User: The target is a bacterial ASCH domain-containing protein.

Target sequence: MKALSIKQPWATLIANGIKTLEVRSWKVNYRGPLVIVSSKQPNRIALEEHGLENAPNGVTIALVDLFNVREGRRQDKKAALVDPTGKYVWEMRMIQKLPAVPVKGRLGFYDLPVGVARKCGLTSGA

Starting nanobody, numbered sequentially along the chain: QVQLVESGGGLVQAEGSLRLSCLVSGDGLRLLFVGWYRQAPGKQREFVARILGESYTEYADSVRGRFTISKDNSKKTLYLQMGSLQPEDTAVYYCRLQLVGDYWGQGTQVTVSS

Structure prediction before any mutation:
Amino acid sequence: MKALSIKQPWATLIANGIKTLEVRSWKVNYRGPLVIVSSKQPNRIALEEHGLENAPNGVTIALVDLFNVREGRRQDKKAALVDPTGKYVWEMRMIQKLPAVPVKGRLGFYDLPVGVARKCGLTSGA
Amino acid sequence: QVQLVESGGGLVQAEGSLRLSCLVSGDGLRLLFVGWYRQAPGKQREFVARILGESYTEYADSVRGRFTISKDNSKKTLYLQMGSLQPEDTAVYYCRLQLVGDYWGQGTQVTVSS
Repeated sequence: MKALSIKQPWATLIANGIKTLEVRSWKVNYRGPLVIVSSKQPNRIALEEHGLENAPNGVTIALVDLFNVREGRRQDKKAALVDPTGKYVWEMRMIQKLPAVPVKGRLGFYDLPVGVARKCGLTSGA
Repeated sequence: QVQLVESGGGLVQAEGSLRLSCLVSGDGLRLLFVGWYRQAPGKQREFVARILGESYTEYADSVRGRFTISKDNSKKTLYLQMGSLQPEDTAVYYCRLQLVGDYWGQGTQVTVSS
């Protein structure tokens, strides 16, 4: 199970369907299920601007489908909520919100611990 | 140990129907990113249909309206109902589970005669 750490409020805005493009200076070949994890450190200015001061940090937020990664364009600003020109946009489809499960600090793109996936209800059984 | 076992393949005449099943065995598996793929002789494996999450479905254009994907979570079984089959649907059909890991079945042969 792959995960991506994203600073708040952007992680919550993805879960709410407001943000459908994540912006990174790097790309991956991976496509498929992706767990969005909120970073420990939020973007405080953006939290206030979006009225999301209570958005949780360091926890699982949403399960998405990562279906494309491409070069960002100026017209992507509305879906990305930032100008992604000169960077990559990760195109995501919101699948379901996840319960908030703490994730030990990891940056970027990584394998989600199996115990976290279980606590999120992404595995069957006990 | 995770196993995906397809069944229901066989020989069928054009315009016929088949129902494929994929039984998923193993602990800790949910049917949240599940699908069917196929590989015809001399071609690359191609997407057929998938279910994302609880009920979101996608179909390849070549099968839309003819094939129906479904699942039974209690039986841990993925299905593909194939109708109006044509010779170009002849392929080995694979089920896939992609959530906590990326798992493929061994495939089931579907042969559609004219």

Model: All structures and effects on binding here are computed predictions, untested by experiment.

User: The first round is L52W in the binder's CDR2. Is it a help, a hindrance, or neither for binding?

Model: A large hindrance, as predicted. Binder L52 rests against target D65 and I95, and with tryptophan there the nanobody can no longer be placed reliably on the target. The indole may be too bulky for the space leucine fills. The starting design remains the running best.

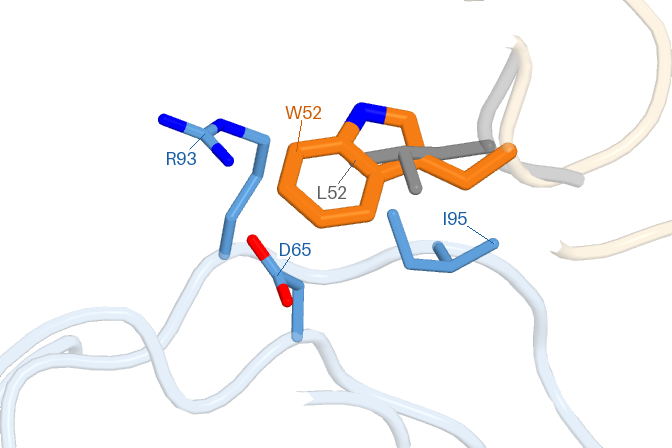
L52W is laid onto the earlier design's pose, with the old side chain gray, the new one orange, and target D65, R93 and I95 blue. Only one of the repeated predictions is pictured each time, with dashes for its possible hydrogen bonds; a bond that most other predictions lack is treated as absent in the text.

User: Is binding preserved, improved, or reduced following F33L in CDR1?

Model: Sharply reduced in the prediction. Binder F33 lies against target P33, L63, D65 and I95, a mostly nonpolar patch, and the leucine variant has no dependable binding mode. Leucine is also hydrophobic, so the size or flat face of the ring probably matters. F33 stays.

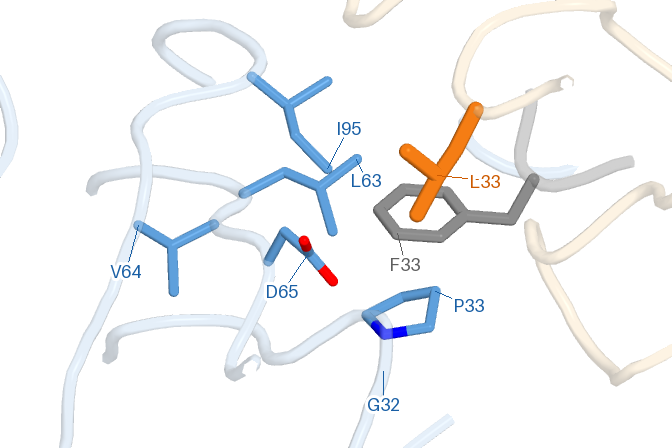
F33L is shown with target P33, L63, D65 and I95.

User: Does binding get worse or better with T57I in CDR2?

Model: Better, the prediction says. Neither threonine nor isoleucine keeps a steady contact with the target, so the contacts don't explain the gain. T57I is carried forward in the running best.

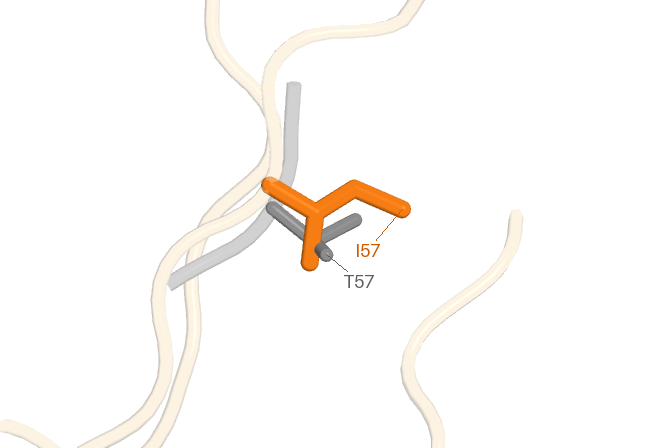
T57I is shown with no target residue near enough to draw.

User: Does E58Y, next door, improve affinity?

Model: No, predicted affinity drops steeply. Binder E58 forms a salt bridge with target R93, and the tyrosine variant finds no convincing position on the target. A neutral ring cannot replace that charge pairing, which may matter all the more because binder R50 puts another positive charge near that arginine. E58 is kept.

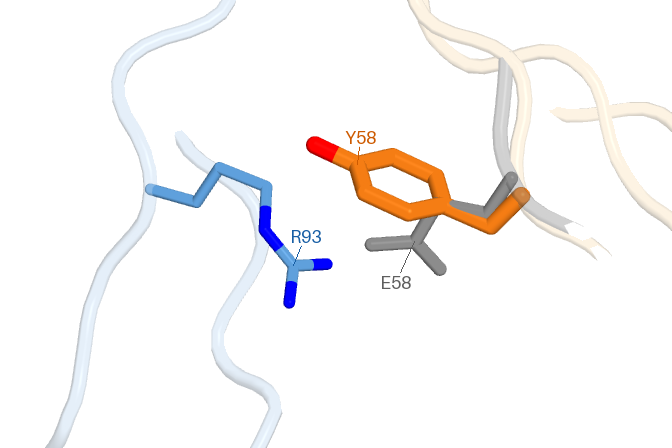
E58Y is shown beside target R93.

User: Is the effect of V100S in CDR3 on affinity positive, negative, or null?

Model: About null, as computed. In the running best, binder V100 makes a backbone-to-backbone hydrogen bond with target M1, a residue that serine only grazes. The valine side chain has no steady packing in this design, which may be why replacing it costs little. The running best is unchanged.

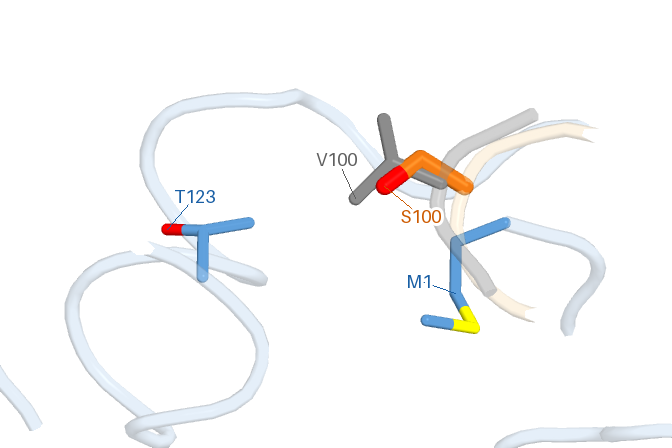
V100S is shown with target M1 and T123.

User: What is the verdict on F33A: a help, a hindrance, or neither?

Model: A major hindrance to predicted binding. Alanine's methyl group can hardly cover target P33, L63, D65 and I95 as the ring does, and the modeled complex becomes uncertain. Together with F33L, this suggests that the patch needs a broad side chain. The mutation is dropped.

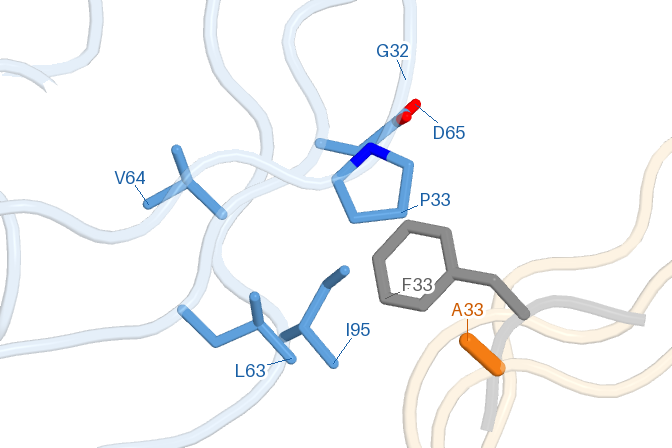
F33A is shown against target P33, L63, D65 and I95.

User: Does L52F leave binding preserved, improved, or reduced?

Model: Greatly reduced, by prediction. Where leucine fits against target D65 and I95, phenylalanine leaves the binder without a trustworthy placement. Both aromatic replacements fare badly, so this spot seems to suit a smaller, branched side chain over a rigid ring. Binder L52 stays.

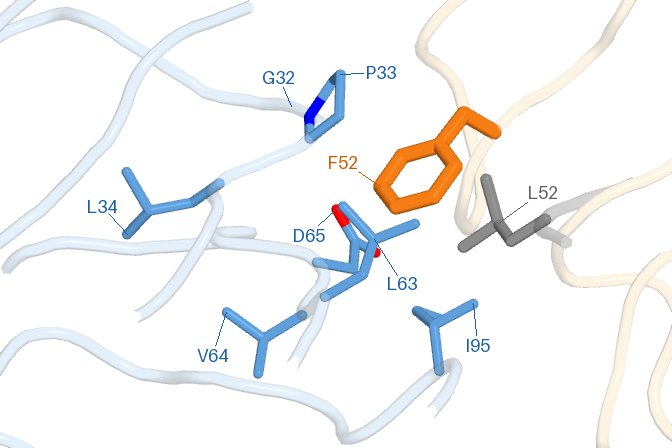
L52F is shown among target P33, L63, D65 and I95.

User: Is binding worse or better with Y56R in CDR2?

Model: Most likely neither, going by the prediction. Binder Y56 lies along target R93 and hydrogen-bonds to it. Arginine keeps the packing but loses the bond and brings two positive charges together. That this is tolerated suggests the packing counts for more than the bond. The running best keeps Y56.

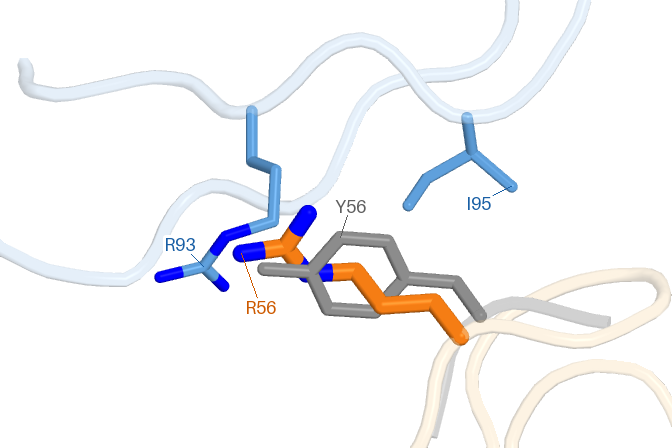
Y56R is shown with target R93 and I95.

User: Does L32F in CDR1 raise affinity for the target?

Model: No, computed affinity falls a long way. Binder L32 only brushes target L122, and phenylalanine instead brushes target Q96. Such light contacts don't explain so large a loss, though the ring might disturb the loop beside binder F33. L32 is retained.

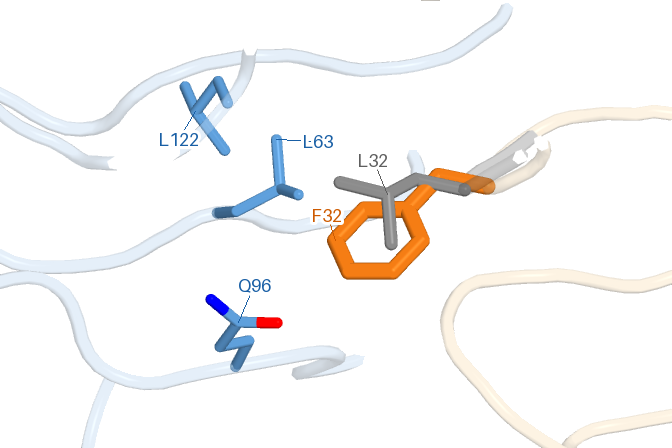
L32F is shown with target L63, Q96 and L122.

User: Is the effect of L29D, also in CDR1, positive, negative, or null?

Model: Positive for predicted affinity. The backbone of binder L29 hydrogen-bonds to target S124, whereas aspartate just skims target L122 and T123. The gains appear elsewhere. Binder R30 gives up packing against target S124 and gains a backbone-to-backbone hydrogen bond with target L122, while binder L99 now settles against target L63 and L122. The small, charged side chain may let the loops seat better around the target's C-terminal tail. L29D joins T57I in the running best.

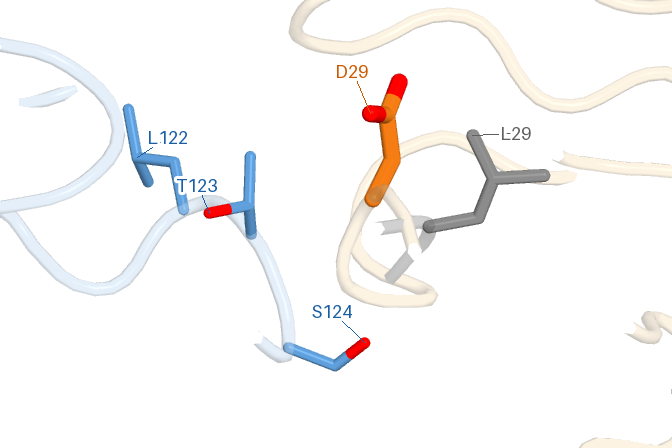
L29D is shown beside target L122, T123 and S124.

User: On this background, is V100S a help, a hindrance, or neither?

Model: A hindrance, in the prediction. Binder V100 now nestles among target M1, A117, L122 and T123. Serine keeps the backbone hydrogen bond with target M1 but loses that packing, and a new contact between binder L99 and target P33 apparently doesn't compensate. Valine seems to matter once it has nonpolar neighbors to meet, and it stays.

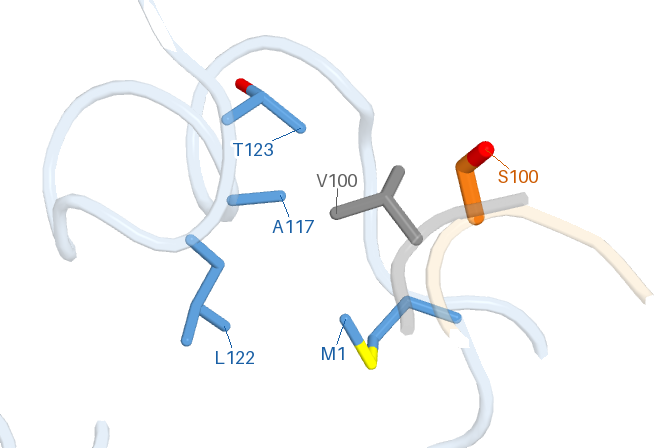
V100S is shown with target M1, A117, L122 and T123.

User: Is binding preserved, improved, or reduced following L99G in CDR3?

Model: Reduced, as modeled. Binder L99 presses against target M1, L63 and L122. Glycine makes a backbone hydrogen bond with target M1 but has no side chain to fill that hydrophobic space. Binder V100 also loses its packing against target M1, A117 and L122, although binder L32 gains some against L122. The leucine probably both fills the space and positions its neighbor. L99 is kept.

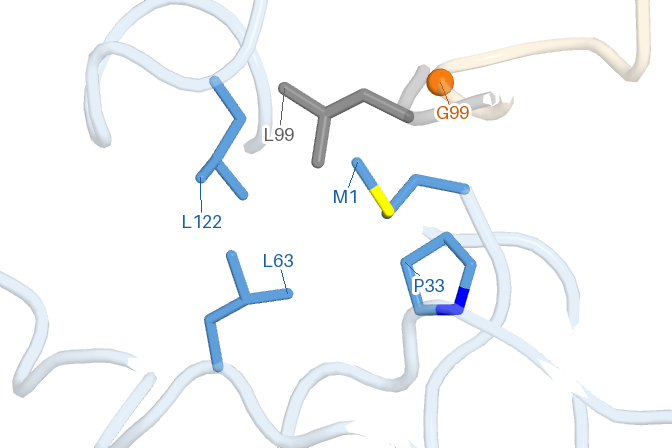
L99G is shown with target M1, P33, L63 and L122.

User: Does binding get worse or better with R30Q in CDR1?

Model: Better, according to the prediction. Glutamine loses the arginine's hydrogen bond to the backbone of target G121 but keeps both the backbone bond and the packing with target L122. Meanwhile, binder D29 gains a hydrogen bond to target T123. A shorter, neutral side chain may leave the neighboring aspartate freer to reach the target. The running best now carries T57I, L29D and R30Q.

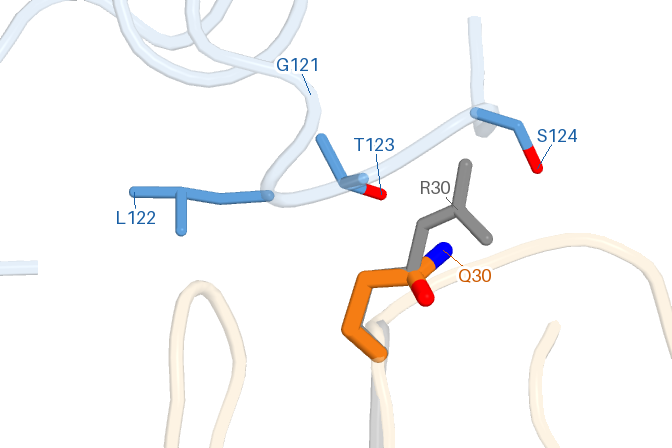
R30Q is shown alongside target G121, L122, T123 and S124.

User: Does G28I in the same loop improve affinity?

Model: No, expected affinity drops heavily. Binder G28 hydrogen-bonds through its backbone to target S124, and with isoleucine no reliable complex emerges. Glycine allows a close approach and backbone angles that a branched residue resists, and either could be needed here. G28 stays.

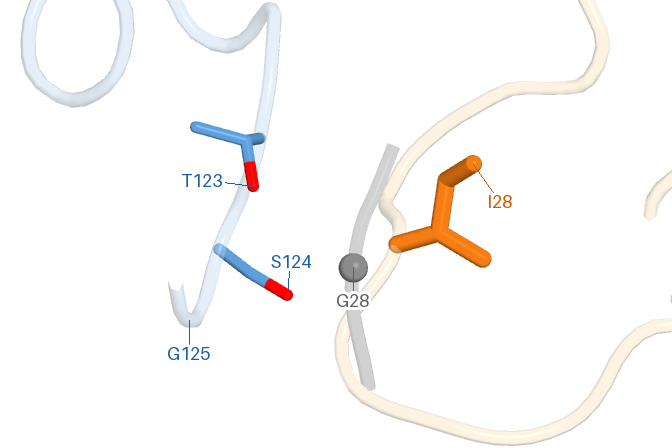
G28I is shown with target T123, S124 and G125.

User: Is the effect of D29S on affinity positive, negative, or null?

Model: Negative, as computed. Binder D29 hydrogen-bonds to target T123, while serine has only glancing contact with target L122, T123 and S124. Binder V100 also slips away from target M1 and A117. Binder Q30 and Q98 gain hydrogen bonds to the backbones of target T123 and R31, respectively, and binder L99 meets target P33, but these seem not to make up the loss. Aspartate's reach or charge may hold the tail in a better position, and the running best keeps it.

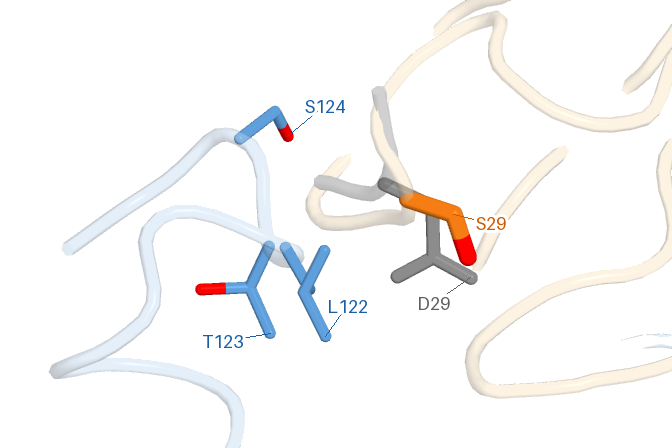
D29S is shown beside target L122, T123 and S124.

User: Is L32V a help, a hindrance, or neither?

Model: A severe hindrance to predicted binding. Binder L32 sits at the fringe of target L63, Q96 and L122, and valine makes no lasting contact. Again the contacts don't account for the size of the loss. Since both a larger and a smaller residue fare badly, leucine may be shaping CDR1. It stays.

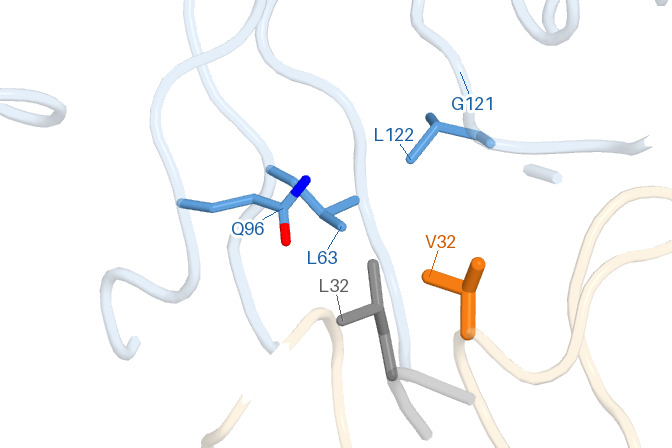
L32V is shown with target L63, Q96, G121 and L122.

User: With R30Q in place, is binding preserved, improved, or reduced following V100S?

Model: Reduced, in the prediction. Serine retains the backbone bond with target M1 but gives up valine's packing against target M1, A117, L122 and T123, and binder D29 loses its bond to T123. Binder Q98 gains a bond to the backbone of target R31, and binder L99 gains contact with target P33. As on the previous background, a small polar residue seems a poor substitute for a well-packed valine. V100 stays.

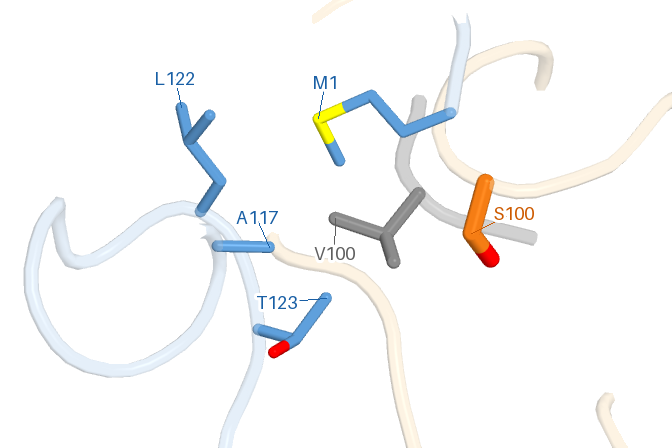
V100S is shown among target M1, A117, L122 and T123.

User: Which design is best overall?

Model: The one carrying L29D, R30Q and T57I. It is predicted to bind far better than the starting nanobody, and its interface is modeled with confidence.

Its sequence is: QVQLVESGGGLVQAEGSLRLSCLVSGDGDQLLFVGWYRQAPGKQREFVARILGESYIEYADSVRGRFTISKDNSKKTLYLQMGSLQPEDTAVYYCRLQLVGDYWGQGTQVTVSS

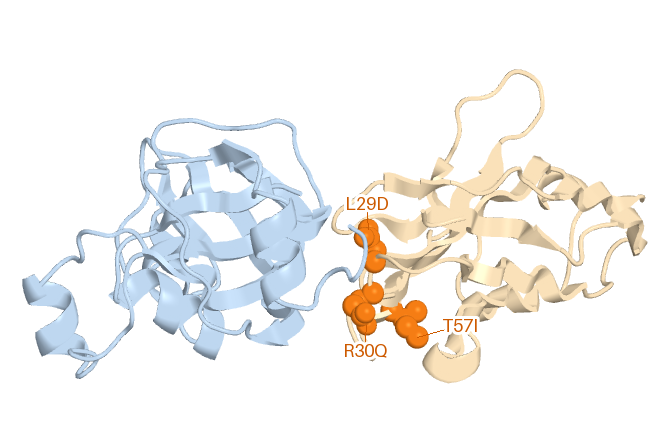
The whole final complex is shown with the target pale blue, the binder pale orange, and the side chains changed by L29D, R30Q and T57I as orange spheres.

User: What does this target want from a binder?

Model: The predictions favor a closely fitted hydrophobic center. Binder F33 supplies a ring over target P33, L63 and I95, with a leucine at binder position 52 beside target D65. In CDR3, aliphatic side chains at 99 and 100 cover the area around target M1 and L122.

Along the target's tail, they favor a CDR1 that can hydrogen-bond: binder G28 with target S124, D29 with target T123, and a neutral Q30 with the backbone of target L122. They also favor an acid at binder position 58, which pairs with target R93 in the early designs, along with binder L32 and I57 for reasons the contacts leave open. Binder R50 forms a salt bridge with target D65, though no round tests it, and binder position 56 accepts tyrosine or arginine.

On the binder, the predictions argue against aromatic rings at 52, smaller side chains at 33, bulk at 28, resizing L32, tyrosine at 58, serine at 29, and stripping the hydrophobic side chains from 99 or 100 when they are packed against the target.